# Designing a nanobody against a Methanothrix HTH-type transcriptional regulator

Target sequence (possibly a single domain of the regulator): MRDHEVFAEEQVREYMINACVQSARIAGYSDAVGVLRGVIMLALEPISMDDLVETTGYSKSTISSNMNLLETLGLVMRIVTPGDKKYRYLPVTDADTLRRAIMNRVKVEIHLLLQALEISEKTLVDANFPELEALQDRIVRMETFYRKAEQAIDLMERYDTDQLIALLKGSCND

Starting nanobody (VHH), numbered sequentially rather than by an antibody scheme: EVQLVESGGGVVQPGGSLRLSCVASRISLSISAMAWYRQTPGNQRDWLATISVDGSTNYADSVKGRFTVSRDNAKNTVYLQMNSLRPEDTALYYCRDKLYGYWGQGTLVTVSS

In silico complex, binder last:
Amino acid sequence: MRDHEVFAEEQVREYMINACVQSARIAGYSDAVGVLRGVIMLALEPISMDDLVETTGYSKSTISSNMNLLETLGLVMRIVTPGDKKYRYLPVTDADTLRRAIMNRVKVEIHLLLQALEISEKTLVDANFPELEALQDRIVRMETFYRKAEQAIDLMERYDTDQLIALLKGSCND
Amino acid sequence: EVQLVESGGGVVQPGGSLRLSCVASRISLSISAMAWYRQTPGNQRDWLATISVDGSTNYADSVKGRFTVSRDNAKNTVYLQMNSLRPEDTALYYCRDKLYGYWGQGTLVTVSS
Repeated sequence: MRDHEVFAEEQVREYMINACVQSARIAGYSDAVGVLRGVIMLALEPISMDDLVETTGYSKSTISSNMNLLETLGLVMRIVTPGDKKYRYLPVTDADTLRRAIMNRVKVEIHLLLQALEISEKTLVDANFPELEALQDRIVRMETFYRKAEQAIDLMERYDTDQLIALLKGSCND
Repeated sequence: EVQLVESGGGVVQPGGSLRLSCVASRISLSISAMAWYRQTPGNQRDWLATISVDGSTNYADSVKGRFTVSRDNAKNTVYLQMNSLRPEDTALYYCRDKLYGYWGQGTLVTVSS
């Protein structure tokens, strides 16, 4: 008969890693993204590449490419120590850092789309074809939407998460 | 509830062969490296072999060339093929998932004439 205490640490690893794997799958990423995130999220000290190989059984190549992705997503941080040849990794564990990383990716997309819409609007100034007015209307509506989205993100970035929550709770009482 | 269940142990003569199986429930082995260990009375568990997620394998020197680890993810099962068995291979054999850290209950292998 198993002692519940004997398996508690393993169960925590199971719950957290499986949640990260499911989250990665929903977002369209590999299982390796989820596994690596989950392992690092539970790490109490910076984790090395060799530790990740030992724990996960993935190759260094697989770990390296997925860690680059996780860094880009703002979910892990890479630590480099002068004189140490090995990278170490830490989870991003505070809500403001995570929110800022997510918002920044959205802002980059918005900027790229607004640039394209602006160029498209200018290109159509002297154009003539049957669907011109409908396309121009579509472009204007999309520009309005993306500028409002950008404005909302910029306003939210003025506050840390606790301040934003407090502000919104006060506003809802109005 | 997670379980790793080993089977295939038994009594075999020196030079014989056995195939151990480790079947998992409630966890998927497809995302975990799996390892085999063995233990004799009064001693710590000795690592024998590991199979990684991509199928690559690594073996302890004491069993290299005689033991082969493999996996069948469709059956959620890991195997240990043991050939050229010796009396010193007599032990309780365990599988372990390296990702979460669960252990099986063990299966006894006895090599004697």

The site combined a helical face of the target, including E10, R13, E14, I17, N18, D31 and V35, with a helix end and loop running from E54 to Y58. The nanobody's CDR3 lay along the helical face and reached E54, CDR1 met E14, D31 and V35, and CDR2 rested on G57 and Y58.

All structures and binding effects here were predicted by computation, and none was measured. Each candidate was built from, and compared with, the best design so far, called the parent. Substitutions always refer to the nanobody.

## CDR1 beside target T56 and G57

A33L, in CDR1, was predicted to diminish binding. The alanine had only grazed target T56 and G57, and the leucine candidate could not be placed with confidence. Extra bulk may have disturbed the fit against this turn.

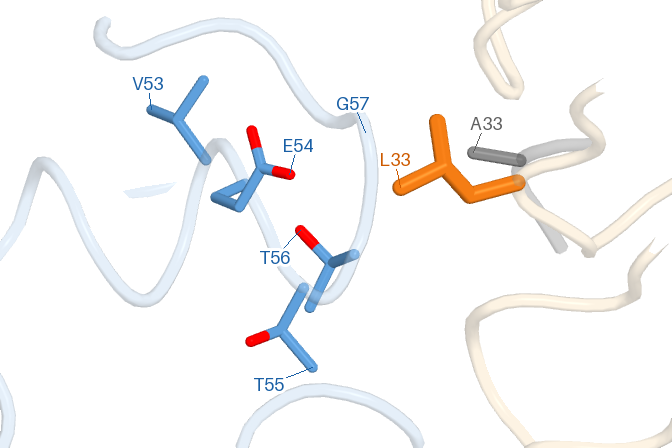
A33L overlaid on the parent's pose near target T56 and G57, with the old side chain gray, the new one orange and target residues blue. In every panel, a dashed line is a polar contact in that particular model; some don't hold up in repeat predictions, and the text doesn't count them.

A33G+L99F was expected to hurt. It removed the methyl group beside target T56 and G57 and put a rigid ring in place of the CDR3 leucine that sat on target I17 and V35. No reliable pose emerged, and either substitution could have been responsible.

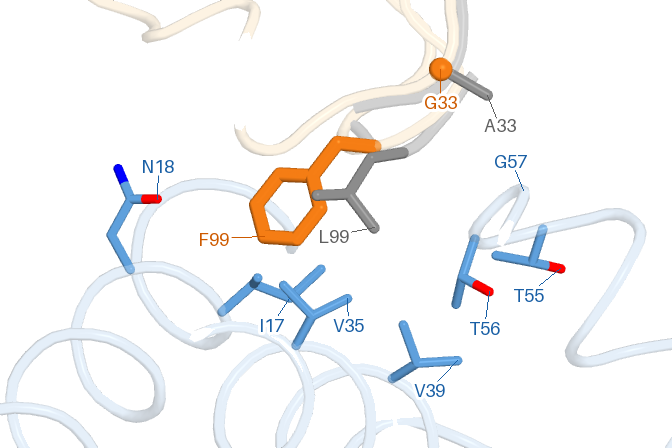
A33G+L99F laid onto the parent's pose, with target I17, V35, T56 and G57.

## CDR3 and the flanking contacts

The CDR3 substitution G101T was predicted to diminish binding. Glycine had made marginal contact with target E10 and R13, and with threonine the docking became uncertain. Branching so close to the backbone may have suited the loop poorly.

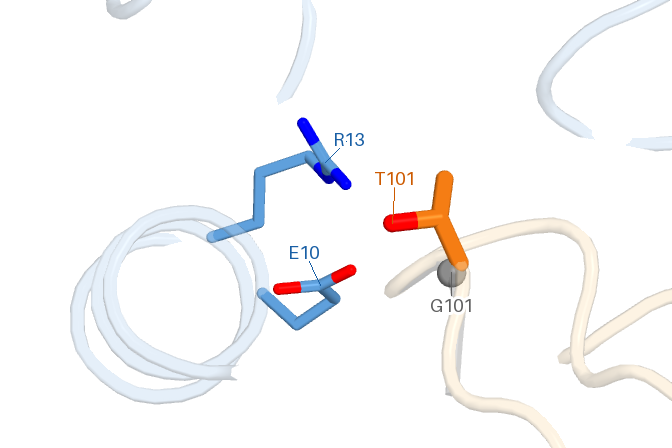
G101T superimposed on the parent's pose beside target E10 and R13.

At the next position, Y102N was expected to hurt. The tyrosine had lain against target F7, E10, Q11 and E14 and hydrogen-bonded to E14. The candidate had no dependable pose, plausibly because asparagine was too short to cover that surface.

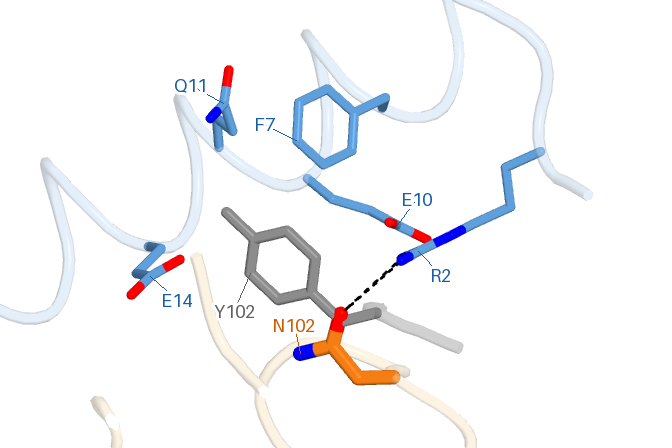
Y102N with target F7, E10, Q11 and E14.

In CDR2, V53M was predicted to diminish binding. The nanobody's valine had rested on target Y58, whereas the methionine candidate found no convincing placement. A long, flexible chain may have fitted this spot less well than a compact one.

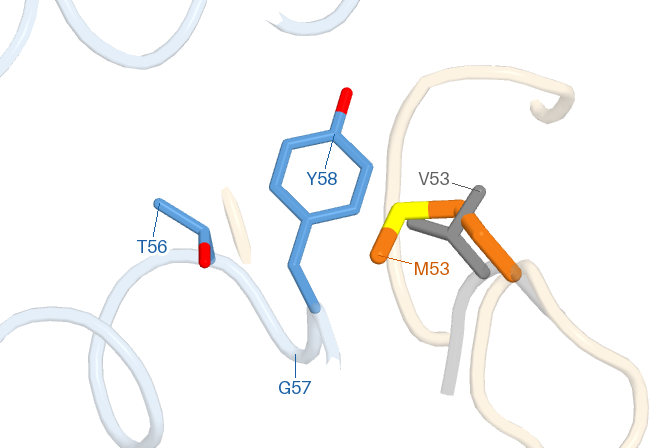
V53M next to target T56, G57 and Y58.

I31V+G101N was also expected to hurt. It shortened the CDR1 isoleucine that touched target D31 and V35 and added an amide near target E10 and R13. The complex was too uncertain to show which mattered, and the starting design remained the parent.

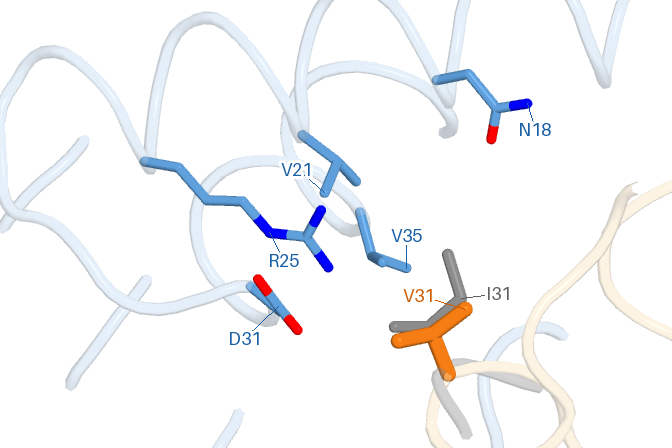
I31V overlaid on the parent's pose near target V21, D31 and V35.

## CDR3 along the target's R13–N18 helix

Y100W was predicted to diminish binding. The tyrosine had packed against target R13, E14 and I17, hydrogen-bonding to N18 through its side chain and to R13 through its backbone. Tryptophan gave no trustworthy pose, perhaps because its double ring was too large.

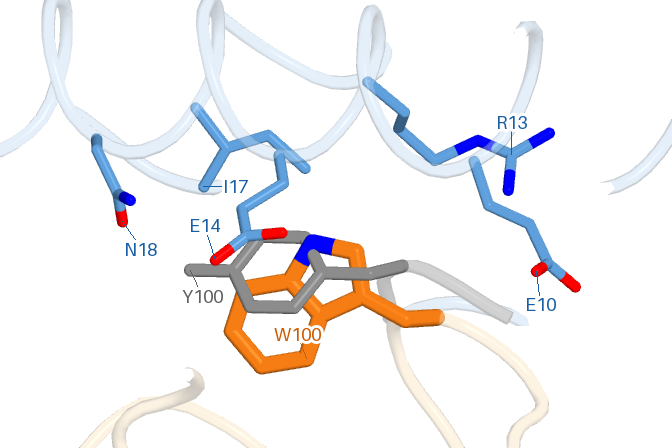
Y100W against target R13, E14, I17 and N18.

Y100L was expected to hurt as well. Leucine kept nonpolar character beside target I17 but lacked the ring and the hydroxyl that had reached N18. With the binding mode unresolved, the cost could not be traced to either feature.

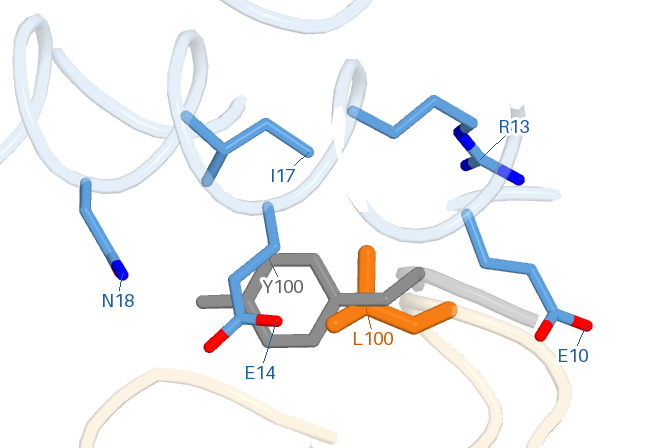
Y100L beside target R13, E14, I17 and N18.

G101R was predicted to boost binding, and this candidate became the parent. Where glycine had scarcely reached the target, arginine packed against R13, although this brought like charges together. The backbone hydrogen bond to target R13 also moved from nanobody Y100 to L99. Added packing and a resettled loop may have outweighed the repulsion, possibly eased by the target's nearby glutamates.

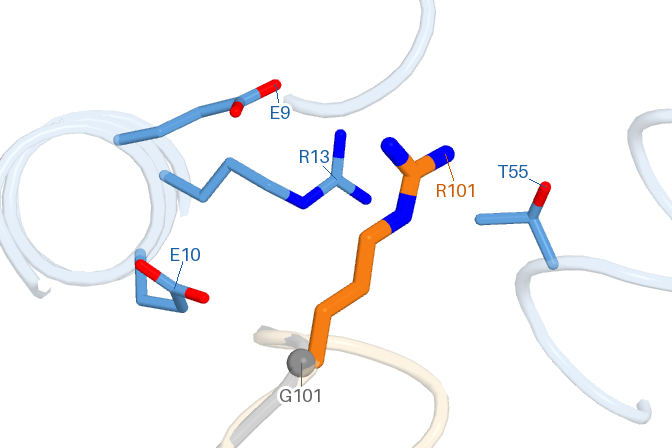
G101R with target E9, E10, R13 and T55.

I27S+Y100F was expected to help, and both substitutions were carried forward. In CDR1, serine kept only a faint contact with target E14, on which isoleucine had packed. Phenylalanine stayed against target E14 and I17 but gave up the hydrogen bond to N18, suggesting that this bond was dispensable. These losses did not explain the gain, and neither substitution could be credited alone.

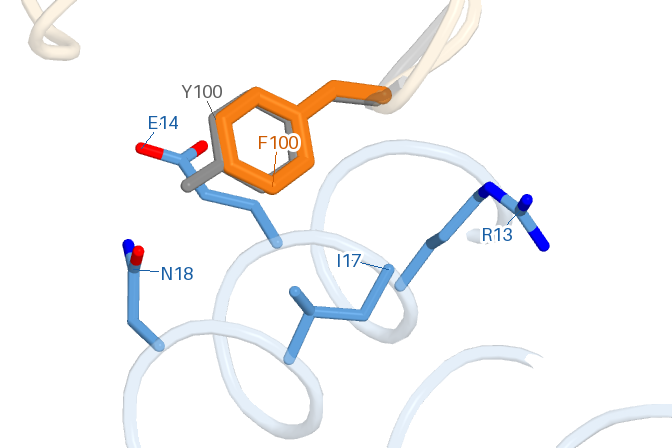
Y100F among target R13, E14, I17 and N18.

F100D, by contrast, was predicted to diminish binding sharply. It replaced the ring on target E14 and I17 with a short acid, and no credible pose remained. A carboxylate would probably be repelled by the glutamate and pair poorly with the isoleucine.

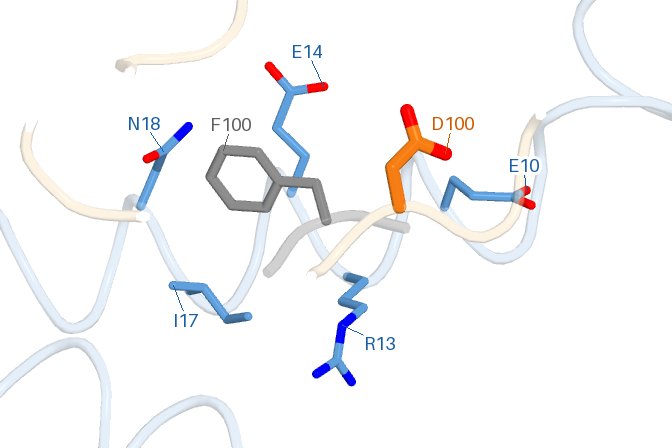
F100D laid onto the parent's pose near target E14 and I17.

S52Q+R101L was expected to hurt badly. In the parent, CDR2's S52 hydrogen-bonded to the backbone of target G57, and R101 lay against target R13. Glutamine may have been too long for the first role, or leucine unsuited to the charged surroundings of the second, but the candidate's uncertain placement left this open.

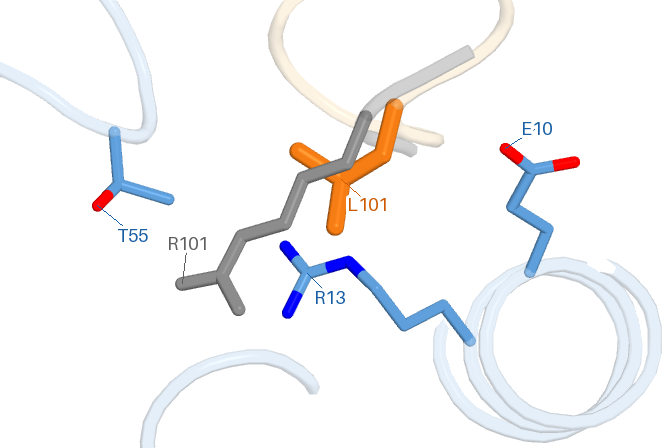
R101L near target E10, R13 and T55.

## The target's E54–Y58 turn and I17/V35 patch

Nanobody V53P was predicted to boost binding and was kept in the new parent. Valine had packed only on target Y58, while proline engaged both G57 and Y58, and the neighbouring nanobody S52 now packed on G57 too. The compact ring may have held CDR2 in a shape that matched the turn.

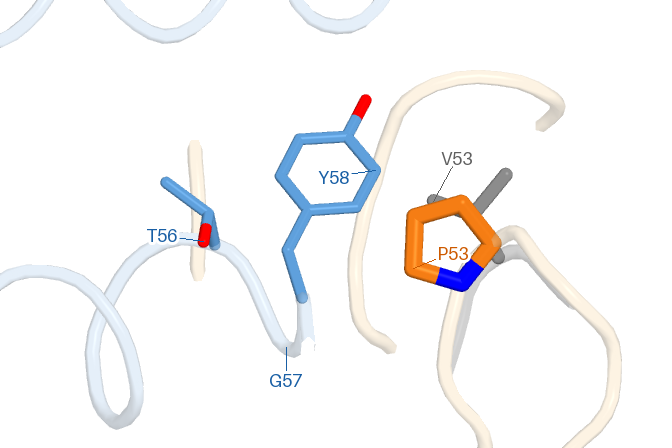
V53P against target T56, G57 and Y58.

L99I+R101G was expected to hurt. Isoleucine retained target I17 and V35 and added T56, but glycine lost the packing on target R13 and merely brushed E10. The backbone hydrogen bond to R13 shifted from nanobody position 99 back to 100. This reversed the pattern seen with G101R, pointing to loss of the arginine as a likely cause, though L99I may have contributed.

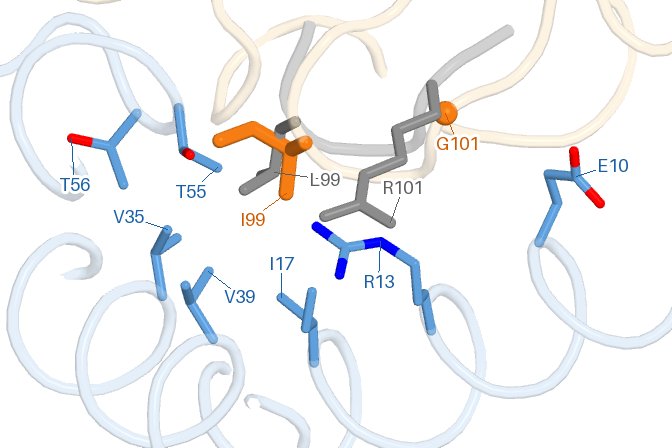
L99I+R101G with target E10, R13, I17, V35 and T56.

For F100L, binding was predicted to stay about the same, and the parent kept phenylalanine. Leucine covered the same target residues, E14 and I17, while nanobody I31 picked up target V21. A ring was apparently unnecessary in this background. Since leucine had been expected to hurt in the starting design, its effect seemed to depend on the surrounding residues.

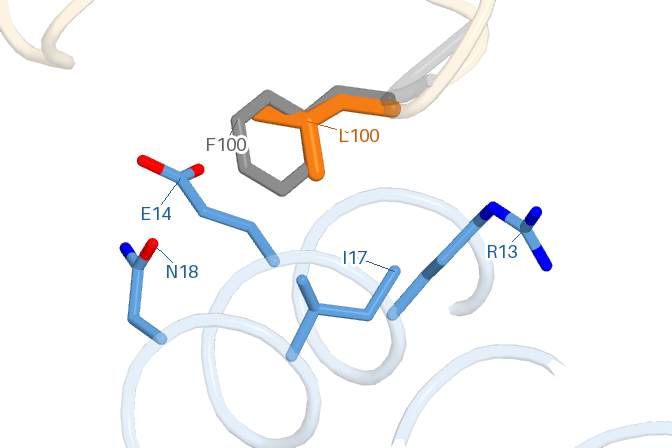
F100L alongside target R13, E14, I17 and N18.

A33L+L99T was expected to hurt severely. L33 packed on target T56 and G57, which alanine had only skimmed. T99 kept the backbone hydrogen bond to target R13 and made another to the backbone of T55, but lost I17 and V35. Nanobody F100 gained contact with target N18, while K98 lost its packing and backbone hydrogen bond with target E54. The new contacts probably could not repay the lost nonpolar packing, although A33L, unfavorable alone earlier, may have shared the blame.

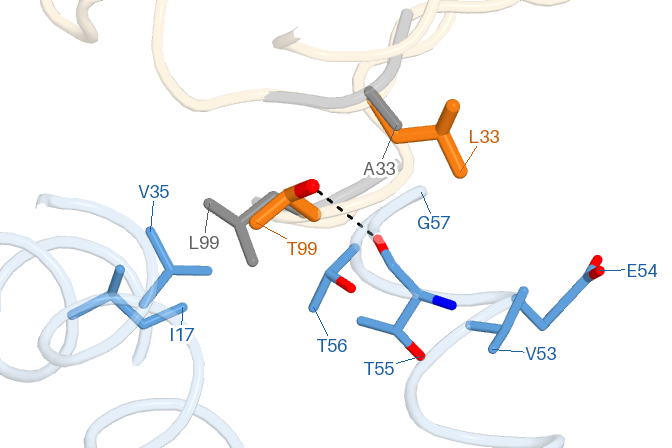
A33L+L99T with target I17, V35, E54, T55, T56 and G57.

## What the target wants from a binder

The best design carried I27S+V53P+Y100F+G101R. It was predicted to bind far better than the start, with moderate confidence in the modelled interface.

Final sequence: EVQLVESGGGVVQPGGSLRLSCVASRSSLSISAMAWYRQTPGNQRDWLATISPDGSTNYADSVKGRFTVSRDNAKNTVYLQMNSLRPEDTALYYCRDKLFRYWGQGTLVTVSS

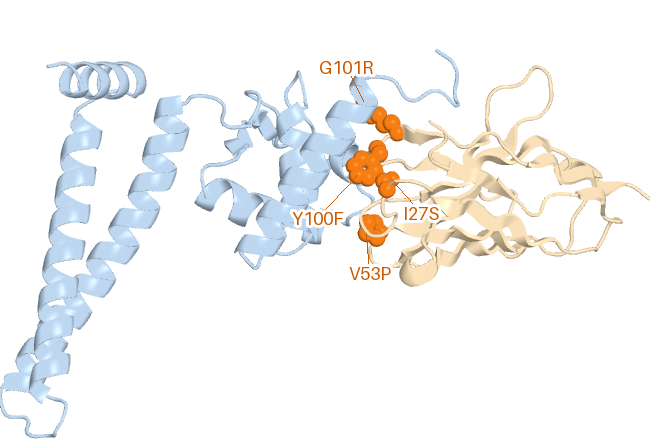
The final complex, with the target pale blue, the nanobody pale orange and side chains that differ from the start as orange spheres.

The predictions favored an interface carried mainly by CDR3. They favored leucine at 99 on target I17 and V35, and a medium-sized nonpolar residue at 100 on E14 and I17, with phenylalanine and leucine comparable in the improved background. Arginine was preferred at 101 despite its closeness to target R13, and tyrosine at 102 along E10 and E14.

At the target's G57–Y58 loop, they favored compact residues: proline at nanobody position 53, with S52 and A33 retained nearby. Nanobody I31 on target D31 and V35 and the salt bridge from K98 to target E54 completed the core, though neither was tested in isolation. The nanobody framework added contacts near the target's N-terminus, including a salt bridge from R45 to target D3.

The predictions argued against aspartate or tryptophan at 100, threonine at 101, asparagine at 102, methionine at 53 and leucine at 33. More tentatively, they discouraged trading the nonpolar contact at 99 for a hydrogen bond.